Q: What are the target and the starting design, and how do they fit together?

A: The target is a bacterial peptidase M15: MASRRIEDLHPTLQPLARQFVQECKDEGIDVLIYLTYRSGDEQNELYAQGRTKPGKIVTKVKAGHSDHNRMLDGKPASLAFDAVPLRTVDGKKVAIWNDPVLWSKMGEIATNIGLSWGGNWKKFVDKPHFYLKF

The starting design is an 83-residue minibinder: MEEIRKKILKILNLLLKKAKDKEDKEVIKEYIKEAKKAKTAKEFSILVDKIFHFAFDVGRGKIPIDEEFIELREAIENDPVFQ

In silico complex, binder last:
């Protein structure tokens, strides 16, 4: 099962992810990190659906082609985390996928602390994706 | 195994109730069939990963991700079968 734990990020990324969440919170943005690490085997199980196993196709990505699959010294060390902003409405949280102002603020916070952001990609924009580029 | 199956069916029924597209409903119904057939912790782990990937990475807002979903996800992730 894929992880959403910050502890499964690369050691350099872990403190940046914690800083990102806190700085978003300081700006009034509640953030849900929903993916950090997925193993190569787990990625291949997603890829197999609708190809070698029953069901509909749900990914184009094979094992080893994702920042989320990185290992270090035999342990999870993802180079990326995926996150979505939450809004509280009547005391209940809900994920907000279609607010450009929220996404732009998150991207600005991320880049100011040294993260790279999939929202800045020229092709195949991926706004939930935050990562380290070496 | 029966407790984790109940939690997985509960989150799948939540997604099914909220889904609007016929294609998305068909995916969720297939996952419901998988949940009823699964027998091992590994089979449940694979299915859970497929469900969460579908909700977040495929859905991206097509099916609302609300507090009930978030709480159910946490309960599934913390189930003793995965510890």
């Amino acid at each position: 099962m894929a992880s959403r734990r910050i502890e499964d990020l690369h050691p350099t990324l872990q403190p940046l992810a914690r800083q990102f969440v806190q700085e978003c919170k300081d700006e009034g943005i509640d953030v849900l990190i929903y993916l950090t690490y997925r193993s190569g085997d787990e990625q291949n199980e997603l890829y197999a659906q609708g190809r070698t196993k029953p069901g509909k196709i749900v990914t184009k990505v094979k094992a080893g082609h994702s920042d989320h699959n990185r290992m270090l010294d035999g342990k999870p060390a993802s180079l990326a985390f995926d996150a979505v902003p939450l809004r509280t409405v009547d005391g209940k949280k809900v994920a907000i996928w279609n607010d450009p102002v929220l996404w732009s603020k998150m991207g600005e916070i991320a880049t100011n602390i040294g993260l790279s952001w999939g929202g800045n990609w020229k092709k195949f924009v991926d706004k939930p994706h935050f990562y380290l580029k070496f | 195994m029966e407790e984790i199956r109940k939690k997985i069916l509960k989150i799948l029924n939540l997604l099914l109730k909220k889904a609007k597209d016929k294609e998305d409903k068909e995916v969720i119904k297939e996952y419901i069939k998988e949940a009823k057939k699964a027998k091992t912790a590994k089979e449940f782990s694979i299915l859970v990963d497929k469900i969460f990937h579908f909700a977040f990475d495929v859905g991206r807002g097509k099916i609302p991700i609300d507090e009930e979903f978030i709480e159910l996800r946490e309960a599934i992730e913390n189930d003793p079968v995965f510890q």

All structures here are modeled, and every binding outcome is a prediction drawn from them rather than a measurement. The binder's third helix lies along the target from M1 and A2, past R38, E45 and L46, to a hydrophobic patch of L32, Y34 and W97. Its second helix reaches target Q49 and K56. Binder residues 65 and 67 pair backbones with a target strand at A95 and K93, and the fourth helix meets target R4.

Q: Binder F52, in the third helix, only grazes target M1. What does F52→Y do?

A: Predicted affinity falls sharply. The tyrosine finds no steady target contact, and binder D49 loses its salt bridge to target R38 while binder D57 gains one. The added hydroxyl may shift how the helix sits.

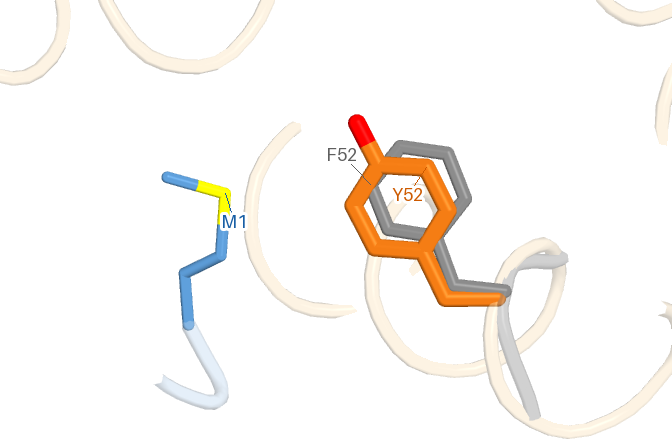
F52→Y near target M1, with the old side chain gray, the new one orange and target residues blue. Only one of the repeated predictions is pictured each time, with dashes for its possible hydrogen bonds; the description keeps to bonds found in a majority of the models.

Q: What about S45→A/D49→N/F56→K/I65→Y? S45 and D49 hydrogen-bond to the target's first residues, D49 also pairs with R38, F56 rests on the hydrophobic patch, and I65 lies against target A95.

A: This variant is expected to be a much weaker binder, and it has no reliable pose. A charged lysine on the hydrophobic patch is a plausible cause, though the replacements cannot be separated.

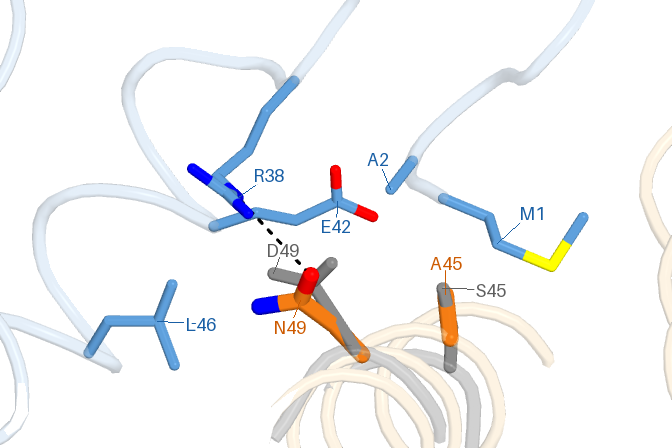
D49→N and S45→A with target M1, A2, R38, E42 and L46.

Q: And Y31→R/S45→A/F56→R/D66→T? Besides S45 and F56, this changes Y31, which hydrogen-bonds to target Q49, and D66, a loop residue brushing target K93 and V94.

A: It is predicted to impair binding severely. Again the binder cannot be placed with confidence, and again a charge replaces F56, which may matter.

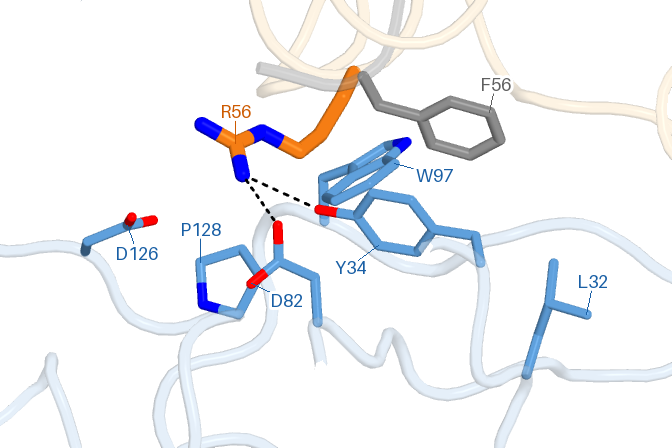
F56→R with target L32, Y34, W97 and nearby residues.

Q: R60, in a binder loop, packs on target W97 and P128 and forms a salt bridge with D126. How does R60→L fare?

A: It is predicted to be harmful. Leucine only skims target W97 and loses the other contacts. That loss may explain the result here, though it does not show that the position requires arginine.

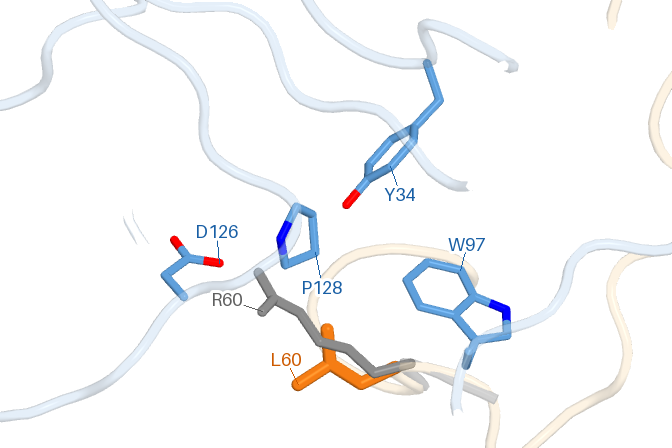
R60→L with target Y34, W97, D126 and P128.

Q: V27 leans on target K56, S45 bonds to M1, F56 covers the patch, and E74 is just within reach of target R4. What comes of V27→E/S45→L/F56→Y/E74→D?

A: Predicted affinity drops steeply, and no dependable pose emerges. Tyrosine keeps the ring but adds a hydroxyl that could be costly to bury; the other replacements could equally be responsible.

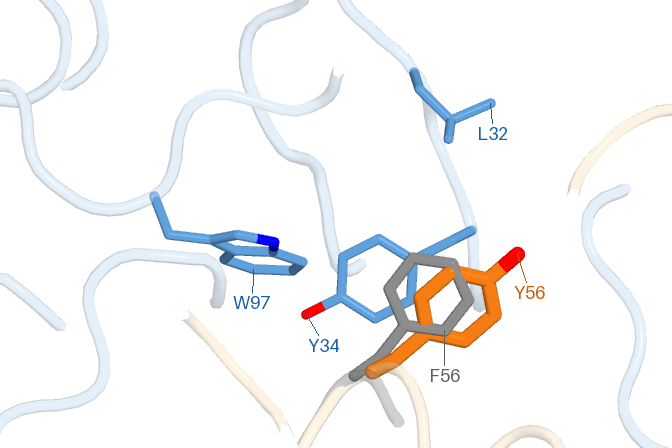
F56→Y with target L32, Y34 and W97.

Q: What of V27→E/K50→E/F52→S/F56→R? K50 packs on target L46, while the others touch target K56, M1 and the patch, respectively.

A: A far weaker binder is expected, with its position left uncertain. Removing two phenylalanines could undermine both the interface and the binder's own packing.

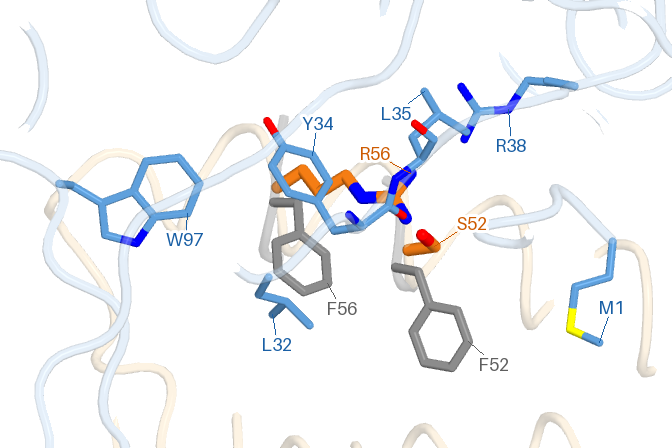
F56→R and F52→S, laid onto the earlier design's pose, with target M1, L32, Y34, R38 and W97.

Q: E67, in the binder's fourth helix, packs on target K92 and hydrogen-bonds to the backbone of K93. What does E67→Q do?

A: It is predicted to improve binding, and this variant becomes the incumbent. Glutamine keeps the same contacts, while binder I70 slips off target L32. The contacts do not explain the gain, but a negative charge seems unnecessary here despite the neighboring lysines.

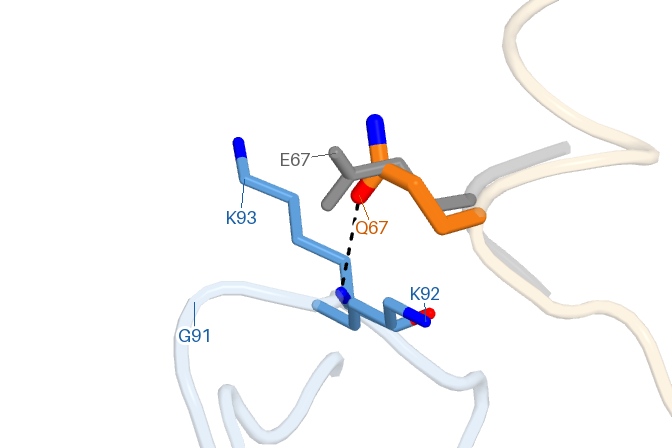
E67→Q with target G91, K92 and K93.

Q: How about S45→I/K50→M/R60→M/R73→F? The old residues contact target M1, L46, the W97 and D126 region, and Y34, respectively, and R73 also sits near the like-charged target R4.

A: Relative to the incumbent, predicted affinity falls a long way. I45, M60 and F73 all find packing, but M50 makes only faint contact, their polar bonds are gone, and the second helix loses contacts with target Q49 and K56. Extra hydrophobic surface apparently does not compensate.

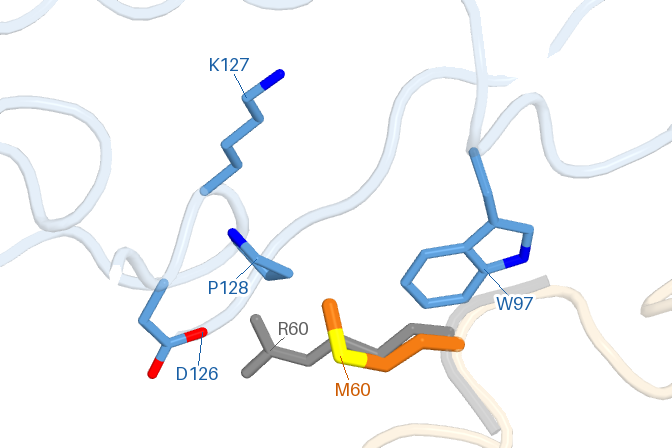
R60→M with target W97, D126, K127 and P128.

Q: F56 packs on target L32, Y34 and W97. What happens with F56→W alone?

A: The replacement is predicted to be very harmful. Tryptophan keeps those contacts and adds target V84, and binder I70 returns to target L32. The contacts do not account for the loss; perhaps the larger ring fits only with strain.

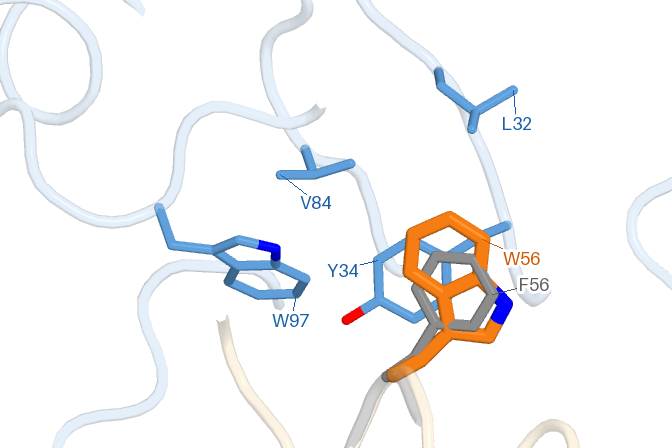
F56→W with target L32, Y34, V84 and W97.

Q: E23 and V27 touch target K56, I46 packs on target E45, and R60 reaches W97, P128 and D126. What about E23→D/V27→H/I46→F/R60→A?

A: This is expected to be a stronger binder, and it takes over as incumbent. D23 keeps a salt bridge to target K56, H27 hydrogen-bonds to Q49, and F46 spreads over target D41, E42 and E45. A60 touches only W97, and binder D57 no longer sits near the like-charged target D82. The broader packing of F46 may help, but no replacement is isolated. The salt bridge to target D126 is dispensable in this combination.

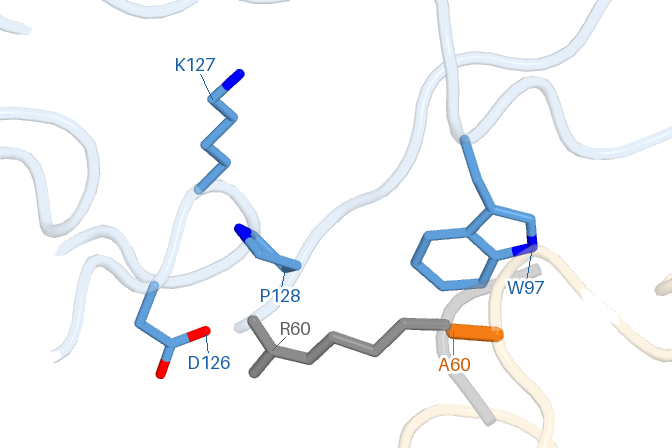
R60→A with target W97, D126, K127 and P128.

Q: Binder V58, in the third helix, lightly touches the target's own V58. How does V58→K fare?

A: It is predicted to impair binding greatly. The lysine makes a salt bridge with target D126, while binder D49 ends up near the like-charged target E42. Reaching that new partner may pull the helix out of place.

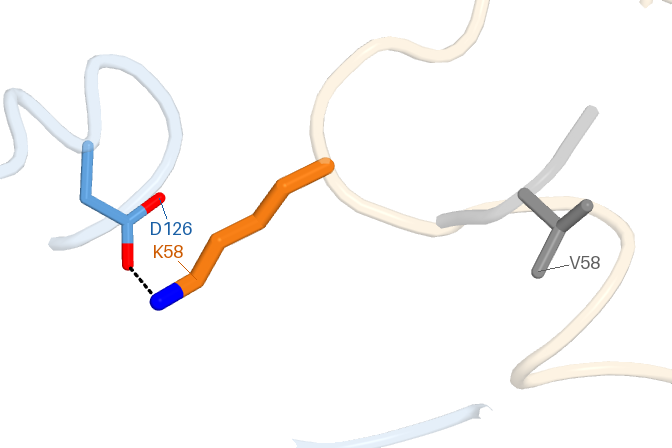
V58→K with target D126, the old binder laid onto the new pose.

Q: And F46→K/H53→L/D66→N/R73→Q? F46 covers the target's acidic helix, H53 packs on target L46 and V58 and bonds to the latter's backbone, D66 brushes the strand, and R73 holds target Y34.

A: Predicted affinity plunges, and the pose is unresolved. Losing the F46 ring or the H53 hydrogen bond could each contribute.

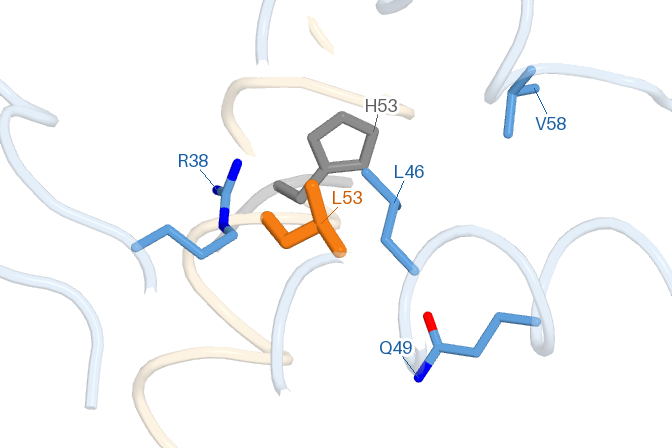
H53→L with target R38, L46, Q49 and V58.

Q: D23→E/H27→V/Q67→E/R73→M restores three starting residues and changes R73. The incumbent's residues bond to target K56, Q49, K93 and Y34, respectively. What follows?

A: The variant is expected to be a weaker binder. V27 trades the Q49 bond for packing on target K56, and M73 leaves Y34 to pack on R4. E67 keeps the same contacts, though its return plausibly costs something, since glutamine was favored when changed alone.

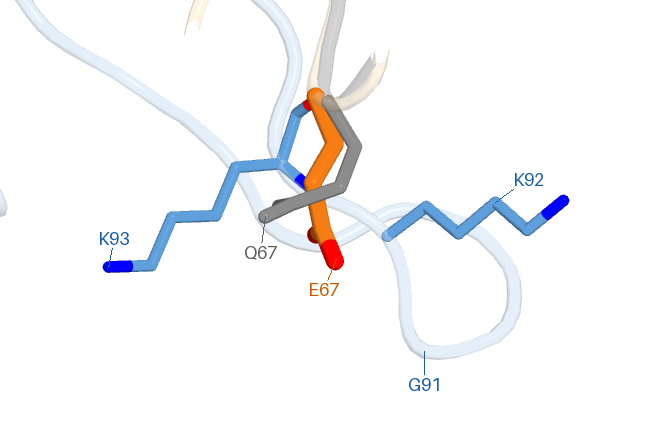
Q67→E with target G91, K92 and K93.

Q: D49 bonds to the backbone of target A2 and forms a salt bridge with R38. What does D49→E do?

A: It is predicted to be harmful. Glutamate keeps both interactions and packs more widely, but its longer side chain presses against target E42. Repulsion between the acids is a likely reason.

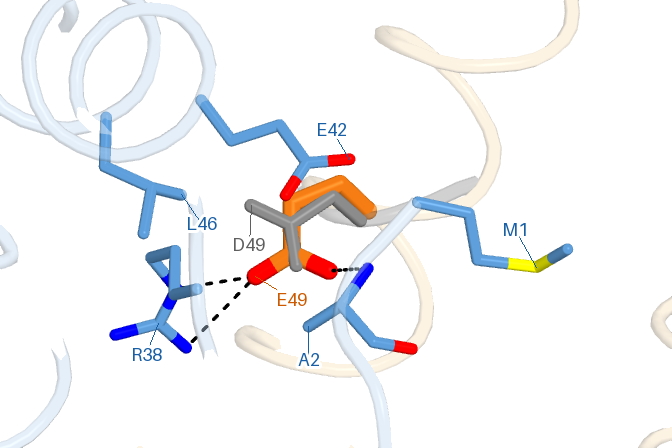
D49→E with target M1, A2, R38, E42 and L46.

Q: H27 bonds to target Q49, E30 has no steady partner, S45 bonds to target M1, and A60 packs on W97. What about H27→T/E30→N/S45→A/A60→P?

A: Predicted affinity falls markedly. T27 scarcely reaches the target, N30 has no partner, and A45 and P60 pack on target M1 and W97. Binder D49 loses its bond to target A2 and nears E42. That disturbance, or proline constraining the loop, might be responsible.

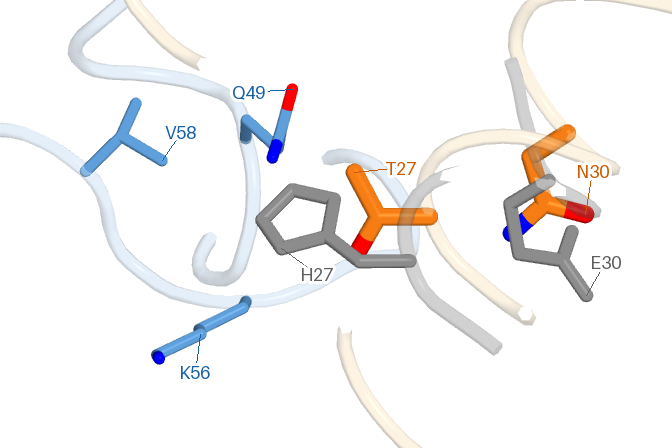
H27→T and E30→N with target Q49, K56 and V58.

Q: What of H27→T/S45→A/D49→T/R73→M? These residues bond to target Q49, M1, A2 and R38, and Y34, respectively.

A: The combination is predicted to be helpful and becomes the incumbent. T49 keeps the bond to target A2 and gives up the salt bridge, but hydrogen-bonds to E42 and packs on R38 and L46. Binder H53 now bonds to target R38. A45 packs on target M1, M73 packs on R4 without charge repulsion, and T27 makes little contact. The other three replacements appeared in losing variants, so a neutral residue beside target E42 is an attractive explanation, though T49 is never tested alone.

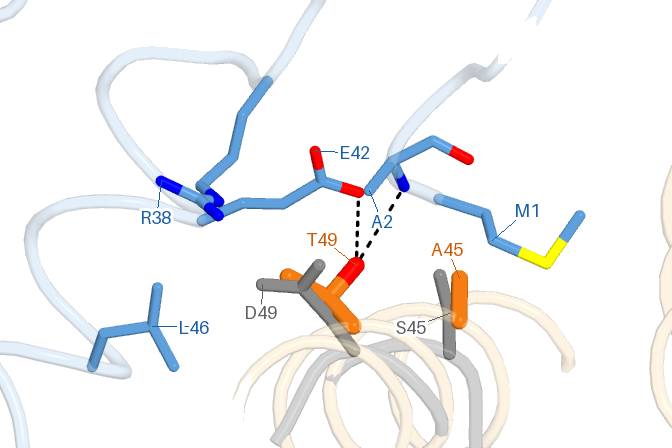
D49→T and S45→A with target M1, A2, R38, E42 and L46.

Q: Which design is best overall?

A: That last incumbent, which carries E23→D/V27→T/S45→A/I46→F/D49→T/R60→A/E67→Q/R73→M. It has a confidently modeled interface and is expected to be a much stronger binder than the start: MEEIRKKILKILNLLLKKAKDKDDKETIKEYIKEAKKAKTAKEFAFLVTKIFHFAFDVGAGKIPIDQEFIELMEAIENDPVFQ

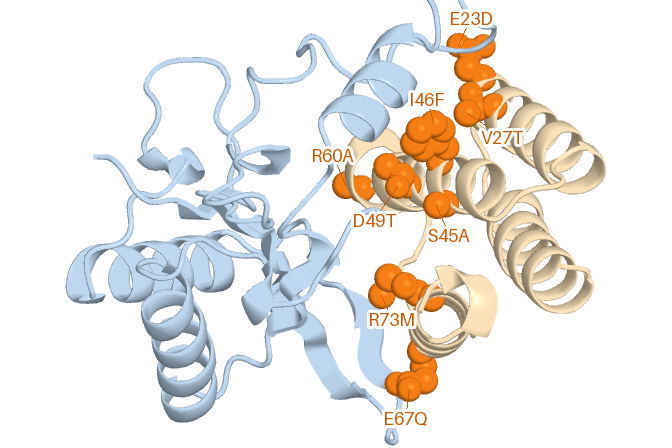
The whole final complex, with the target pale blue, the binder pale orange and side chains that differ from the start as orange spheres.

Q: What does this target want from a binder?

A: The predictions favor a third helix with phenylalanine at 56 on target L32, Y34 and W97, and phenylalanine at 52. They also favor, with evidence only from combinations, a ring at 46 over the acidic helix, a short neutral hydrogen-bonder at 49 between target R38 and E42, and histidine at 53. Binder Y31 holds target Q49, while 65 and 67 pair with the strand, with glutamine preferred to glutamate at 67. The best design also has alanines at 45 and 60 and methionine at 73 beside target R4.

The predictions discourage tryptophan or, less certainly, a charge at 56, tyrosine at 52, glutamate at 49, lysine at 58 and leucine at 60. Added contacts and salt bridges alone do not reliably raise predicted affinity.